Client: The target is a DUF1798 family protein: MDKGGGAMEKELKALTKRLQQYNEQLLLIARRAREQNEEPDFFGDVKPMAEEVQAVAERWKDAASRWVRHARPKYVHERQIEAAADHMAKLCVEAFYPSVPERRIKQYSQAVAYTLALVKERLDDTSEAGKERF

The starting nanobody, numbered sequentially along its chain, is: QVQLVESGGGLVQPGGSLRLSCVASGFTFSSYIMNWFRQAPGKEREFVAGVYSGSGSTYYADSVKGRFTVSRDDAKNTVYLQMNSLKPEDTGVYYCKRGLNAYGPSLWGQGTQVTVSS

Computed backbone of the complex, before any changes:
Amino acid sequence: MDKGGGAMEKELKALTKRLQQYNEQLLLIARRAREQNEEPDFFGDVKPMAEEVQAVAERWKDAASRWVRHARPKYVHERQIEAAADHMAKLCVEAFYPSVPERRIKQYSQAVAYTLALVKERLDDTSEAGKERF
Amino acid sequence: QVQLVESGGGLVQPGGSLRLSCVASGFTFSSYIMNWFRQAPGKEREFVAGVYSGSGSTYYADSVKGRFTVSRDDAKNTVYLQMNSLKPEDTGVYYCKRGLNAYGPSLWGQGTQVTVSS
Repeated sequence: MDKGGGAMEKELKALTKRLQQYNEQLLLIARRAREQNEEPDFFGDVKPMAEEVQAVAERWKDAASRWVRHARPKYVHERQIEAAADHMAKLCVEAFYPSVPERRIKQYSQAVAYTLALVKERLDDTSEAGKERF
Repeated sequence: QVQLVESGGGLVQPGGSLRLSCVASGFTFSSYIMNWFRQAPGKEREFVAGVYSGSGSTYYADSVKGRFTVSRDDAKNTVYLQMNSLKPEDTGVYYCKRGLNAYGPSLWGQGTQVTVSS
């Protein structure tokens, strides 16, 4: 068993879980921002969260793209990975602004959630392939 | 009851130092980004520094970078602002702010006055 492949998949699984958690948090943030109907403070509210999410999304994109090329998981393609990372990069800013329609936030969040769930499922499949299951 | 209470402001000469404290109560402090803002007379409130929950990562306005240090003590529900090399343009009311997140709305403290003057 290639140890390098296992380390890459372990990191990708952790990054995927972190993005799933951020995606859920951003939906809640979007609702609260619209309930408050208050203009956000970019430096105090938005930028710290946005920088954190964007950094994780970029690391995830790099790891997931390498994994797709290397392991060739079923039904996961590089374009989906790129789209999900792009959606996260927009969501982590747009969620805070009541002027952005909540429908757009939900739409992007759902698309990201689908891709993250698929990547997680394929990582579980790849890990189990070496364990011989019934 | 949800509260933020700032303290530590005062009058100081240029080049001096002050340490501000903000004590939080009534909420899960460790879940929130904690920020410092300031407002000079006749100006809008501006961001100064913040500390992210969890990782403890910090962020600073360019005008204070290298001179100010923000930190937090989750055990004491307190965020601090160490202000060194103070300048007259640092004069203003300094506010503690709990950032908006998935768990709750933003919240502002009442402010503490900092005056940097000869």

Consultant: All structures and binding effects here are computed predictions, plausible but not measured.

Client: In the binder's CDR3, Ser106 hydrogen-bonds to target Gln36. Is predicted binding worse or better with S106G?

Consultant: Worse. The variant has no reliable pose, perhaps because glycine lacks the hydroxyl and loosens the loop.

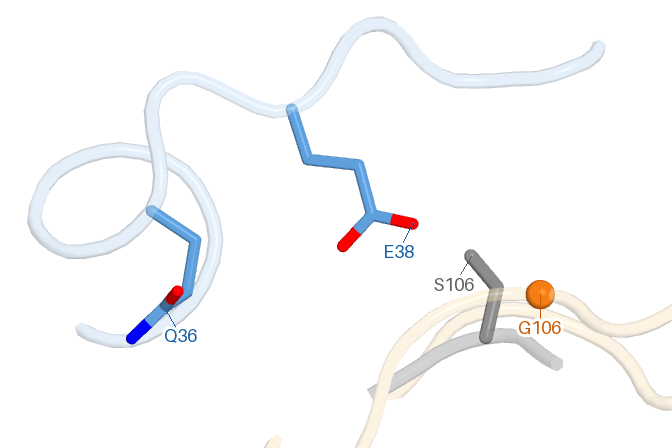
S106G beside target Gln36 and Glu38, with the old side chain gray, the new residue orange and the target blue. Throughout, dashed lines are the polar contacts of just the one model drawn; the description keeps to bonds found in a majority of the models.

Client: CDR3 Ala102 rests against target Gln25 and Leu28, and its backbone hydrogen-bonds to Arg32. Would A102P bind weaker or stronger than the template, the best design so far?

Consultant: Much weaker, the prediction says, with no dependable placement. Proline's ring may distort the backbone that meets Arg32.

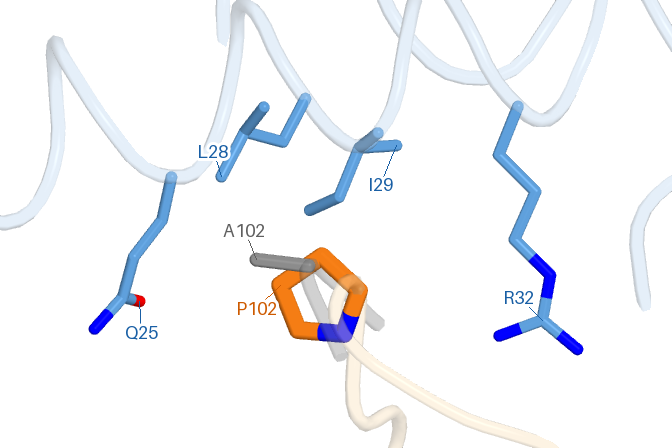
A102P with target Gln25, Leu28, Ile29 and Arg32.

Client: CDR3 Leu100 contacts target Arg32, Ala33 and Phe96, with a backbone hydrogen bond to Asp45. Does L100V bind more tightly or more loosely?

Consultant: Far more loosely, as modelled, and its position is uncertain. Valine is also hydrophobic but may be too short to fill this space.

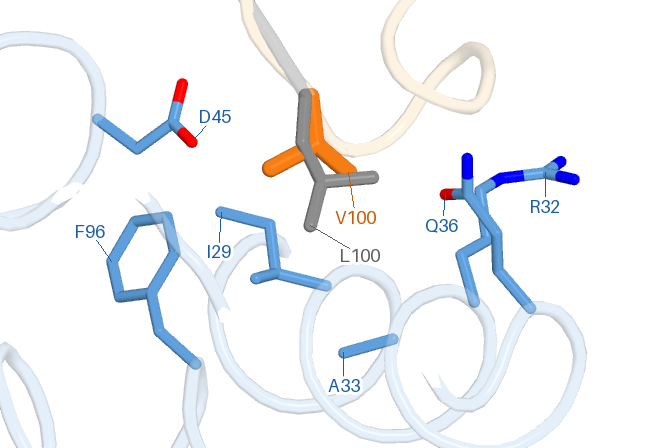
L100V with target Arg32, Ala33, Asp45 and Phe96.

Client: CDR3 Asn101 only grazes target Ile29 and Arg32. Any binding benefit from N101E?

Consultant: None. It's a large predicted liability, with no trustworthy pose. The negative charge may be unwelcome, though such faint contacts don't explain the loss.

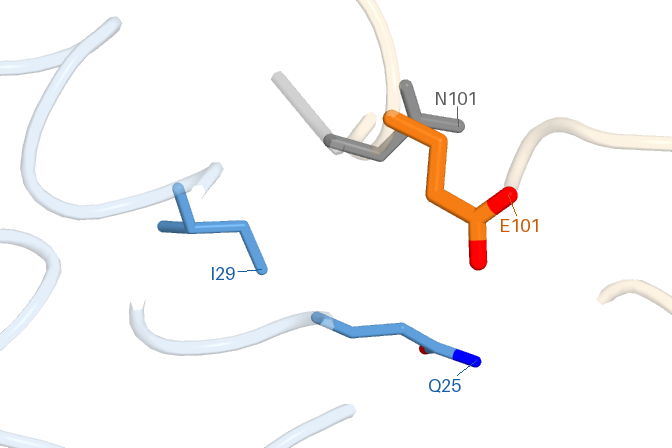
N101E laid onto the template's pose, near target Gln25 and Ile29.

Client: Back to binder Ala102, against target Gln25 and Leu28. Is binding worse or better with A102Y?

Consultant: Far worse in the prediction, which finds no convincing arrangement. Together with proline, this suggests the site needs a small residue that leaves the backbone undisturbed.

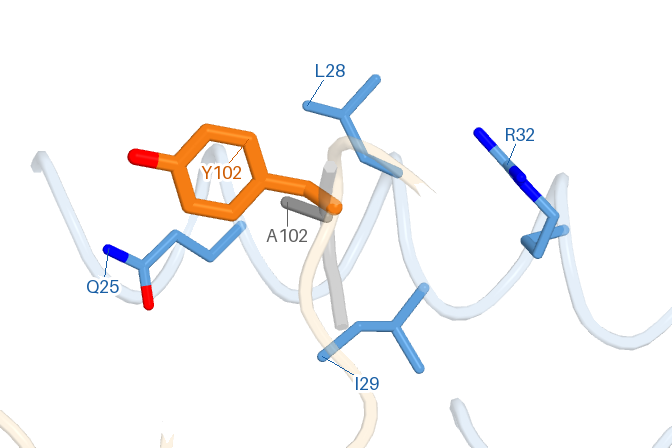
A102Y with target Gln25, Leu28, Ile29 and Arg32.

Client: Would N101Q, lengthening the binder amide that brushes target Ile29 and Arg32, bind weaker or stronger than the template?

Consultant: Probably neither; they are predicted roughly equal, so the template stays. Gln101 skims target Gln25 and Ile29. Binder Leu100 trades target Ala33 for Glu38, Pro40 and Asp45, while binder Ala102 loses its packing. A neutral amide seems tolerable, and the shifts may cancel out.

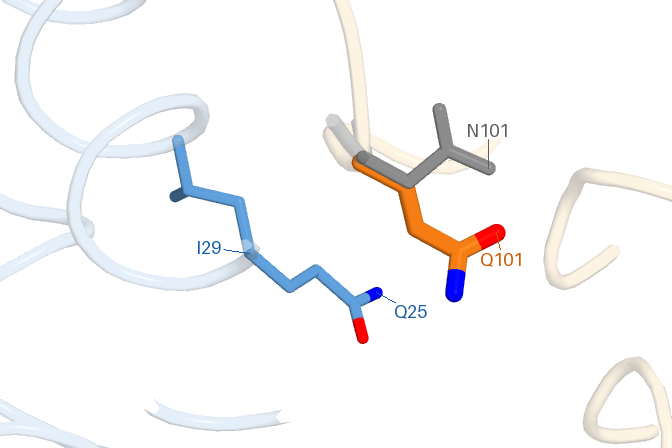
N101Q near target Gln25 and Ile29.

Client: S106L replaces the binder serine bonded to target Gln36. Does it bind more tightly or more loosely?

Consultant: Much more loosely, by prediction, with no settled pose. Like glycine, leucine cannot make a side-chain hydrogen bond, and its greasy bulk may suit this polar patch poorly.

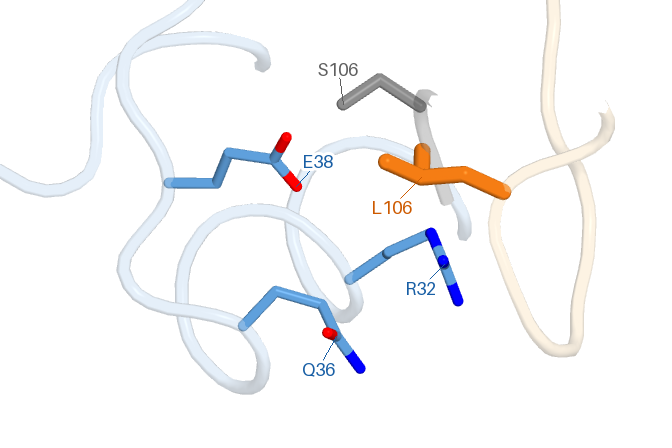
S106L with target Arg32, Gln36 and Glu38.

Client: Tyr59, in CDR2, lightly touches target Phe43 and Glu51. Any benefit from Y59D?

Consultant: None. It's a major computed setback, and the placement is unreliable. Aspartate removes an aromatic surface and may repel Glu51.

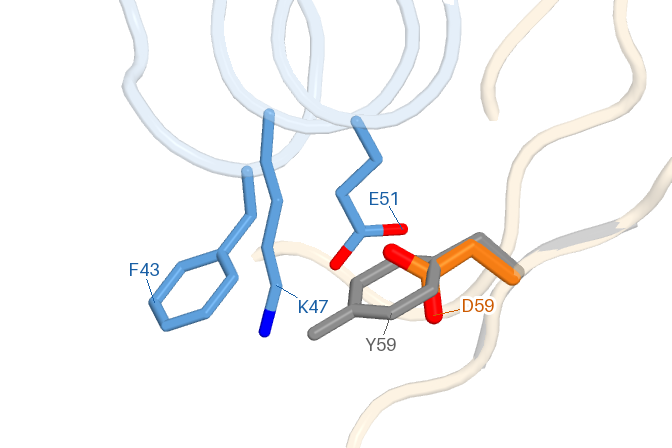
Y59D laid onto the template's pose, near target Phe43, Lys47 and Glu51.

Client: Asn35, in CDR1, lies against target Gly44 and hydrogen-bonds to its backbone. Is binding worse or better with N35H?

Consultant: Worse, as predicted here, with no clear pose. Histidine can form hydrogen bonds, but its ring probably fits this close approach less well.

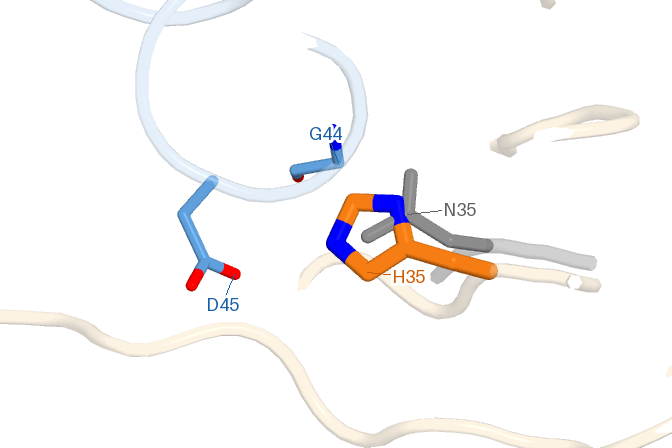
N35H beside target Gly44 and Asp45.

Client: CDR3 Tyr103 makes only glancing contact with target Arg32. Would Y103T bind weaker or stronger?

Consultant: Much weaker is the expectation, with no credible placement. That slight contact doesn't account for it; the ring might support the loop's shape.

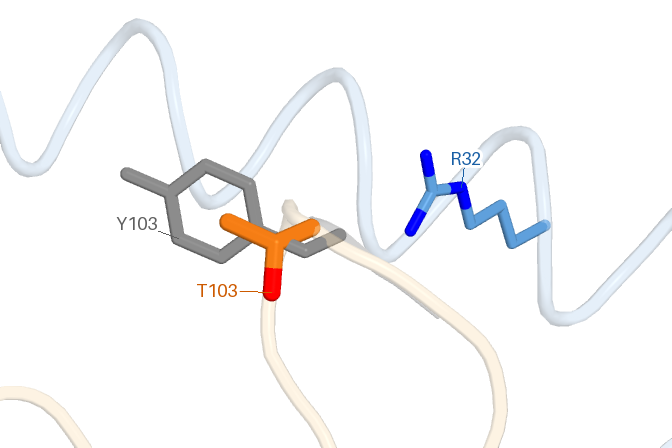
Y103T near target Arg32.

Client: L100I reshapes the binder side chain lying against target Arg32, Ala33 and Phe96. Does it bind more tightly or more loosely?

Consultant: More tightly, as modelled, and it becomes the template. Ile100 keeps target Phe96 and the backbone bond to Asp45, and now nestles against Glu38, Pro40 and Asp45. Target Arg32 gains a hydrogen bond to binder Asn101's backbone and contact with binder Pro105, while target Gln36 loses binder Pro105 and Ser106. Valine shares isoleucine's branching, so the gain probably needs both that shape and the extra carbon.

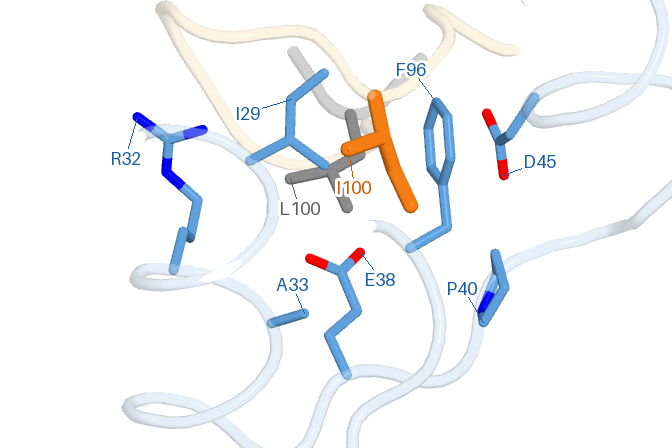
L100I with target Arg32, Glu38, Pro40, Asp45 and Phe96.

Client: Binder Ser106 now hydrogen-bonds to target Glu38 through both backbone and side chain. Any benefit from S106G on this template?

Consultant: None. It's a severe predicted liability, leaving the pose in doubt. The hydroxyl appears useful with either partner.

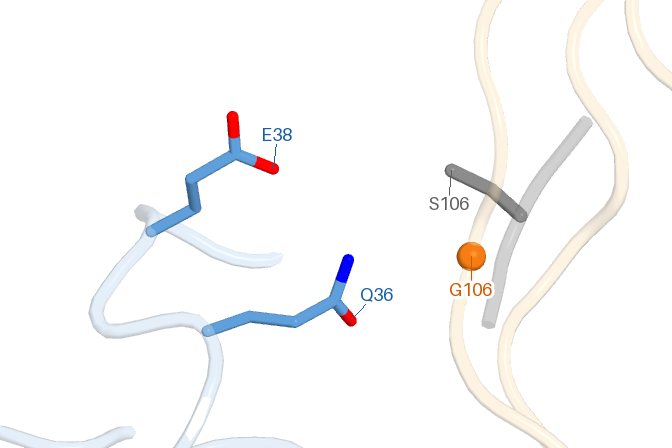
S106G beside target Gln36 and Glu38.

Client: CDR3 Pro105 leans on target Arg32. Is binding worse or better with P105G?

Consultant: Better, by prediction, so it joins L100I in the template. Gly105 just brushes target Arg32 and Glu38, and binder Tyr52 loses contact with target Met49 and Glu52. The contacts don't explain the gain; glycine may let the loop relax.

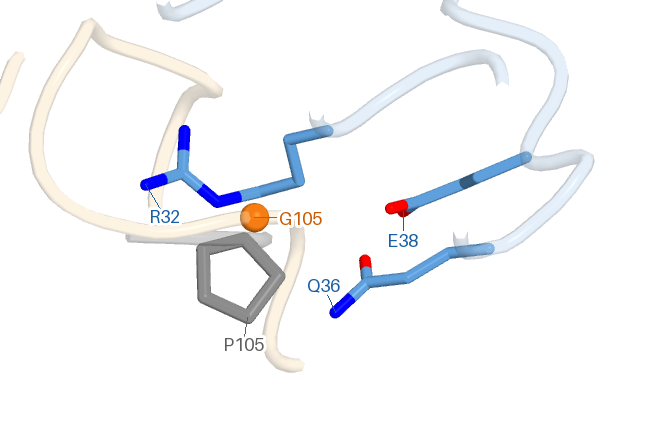
P105G with target Arg32, Gln36 and Glu38.

Client: Would N35R, replacing the binder asparagine bonded to target Gly44's backbone, bind weaker or stronger?

Consultant: Much weaker, the prediction suggests, with no secure pose. Target Asp41 and Asp45 could attract arginine, but like histidine it is probably too large here.

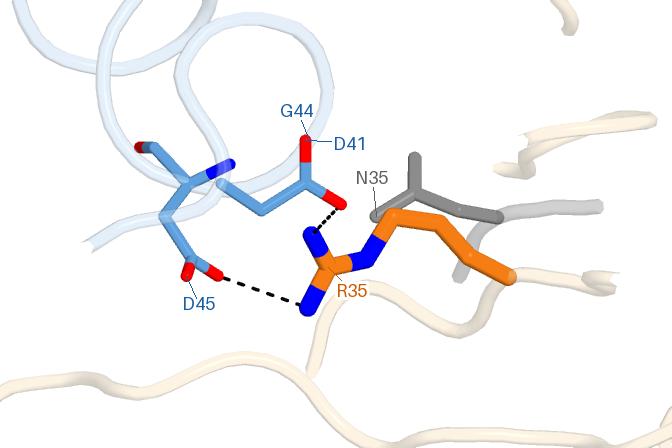
N35R with target Asp41, Gly44 and Asp45.

Client: Binder Asn101 now holds target Arg32 through a backbone hydrogen bond. Does N101Y bind more tightly or more loosely?

Consultant: Far more loosely, as computed. Yet Tyr101 keeps that bond and meets target Gln25, while binder Tyr52 and Tyr103 pick up target Glu52 and Leu28, respectively. These added contacts leave the loss unexplained, though the mutations here suggest a preference for a neutral amide.

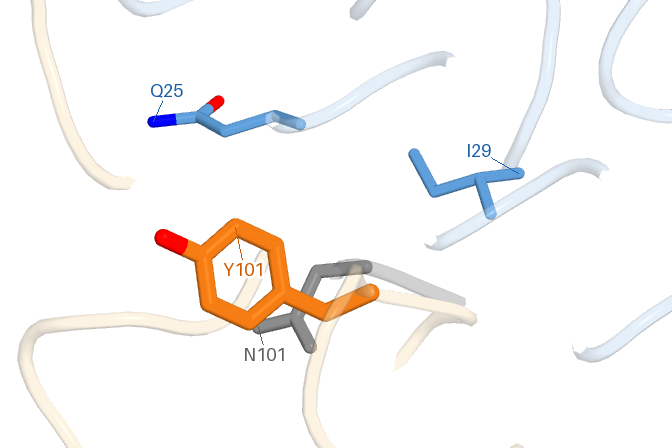
N101Y near target Gln25 and Ile29.

Client: CDR3 Gly99 scarcely reaches target Asp45. Any binding benefit from G99A?

Consultant: Yes, a predicted benefit, and the mutation is kept. Ala99 only grazes target Gly44 and Asp45, so the methyl may help more by steadying the loop than by adding contact.

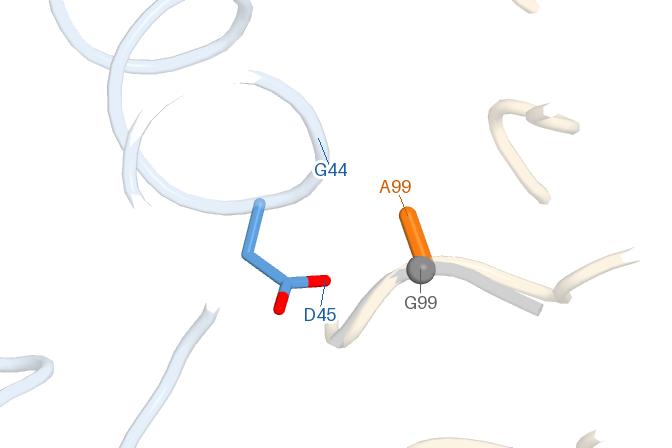
G99A beside target Gly44 and Asp45.

Client: Which design is best overall?

Consultant: G99A/L100I/P105G, predicted to bind far better than the start, with a confidently modelled interface: QVQLVESGGGLVQPGGSLRLSCVASGFTFSSYIMNWFRQAPGKEREFVAGVYSGSGSTYYADSVKGRFTVSRDDAKNTVYLQMNSLKPEDTGVYYCKRAINAYGGSLWGQGTQVTVSS

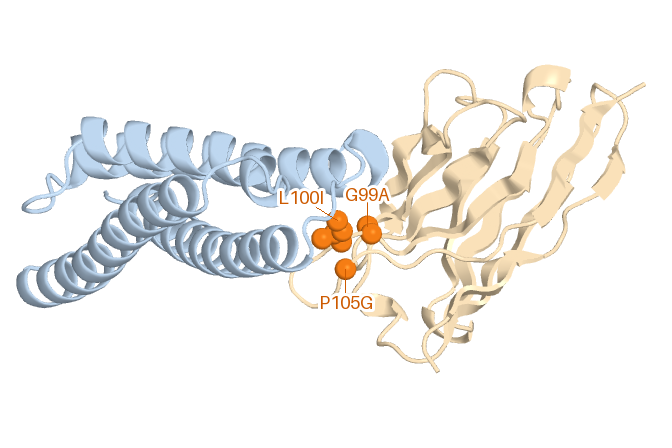
The final complex, with the target pale blue, the binder pale orange and the changed side chains as orange spheres.

Client: What does this target want from a binder?

Consultant: The predictions favor a close fit around target Gly44 and Asp45. Binder Asn35 hydrogen-bonds to the Gly44 backbone, and binder Lys97 forms a salt bridge with Asp45. Around them, binder Phe37 and Phe47 cover target Asp41, Phe43 and Gly44, while binder Ile33, Tyr52 and Tyr59 gather on target Pro48.

In CDR3, they favor hydrophobic Ile100 against target Pro40 and Phe96, with a neutral amide at 101 and a small alanine at 102 offering their backbones to target Arg32. The rest of that loop does best with Ala99, Tyr103, Gly105 and a hydroxyl from Ser106.

They disfavor larger residues at binder position 35, valine at 100, proline at 102, tyrosine at 101 or 102, and acids at 59 or 101. Lightly touching residues deserve caution too, since replacing binder Tyr59 or Tyr103 carries a large predicted cost.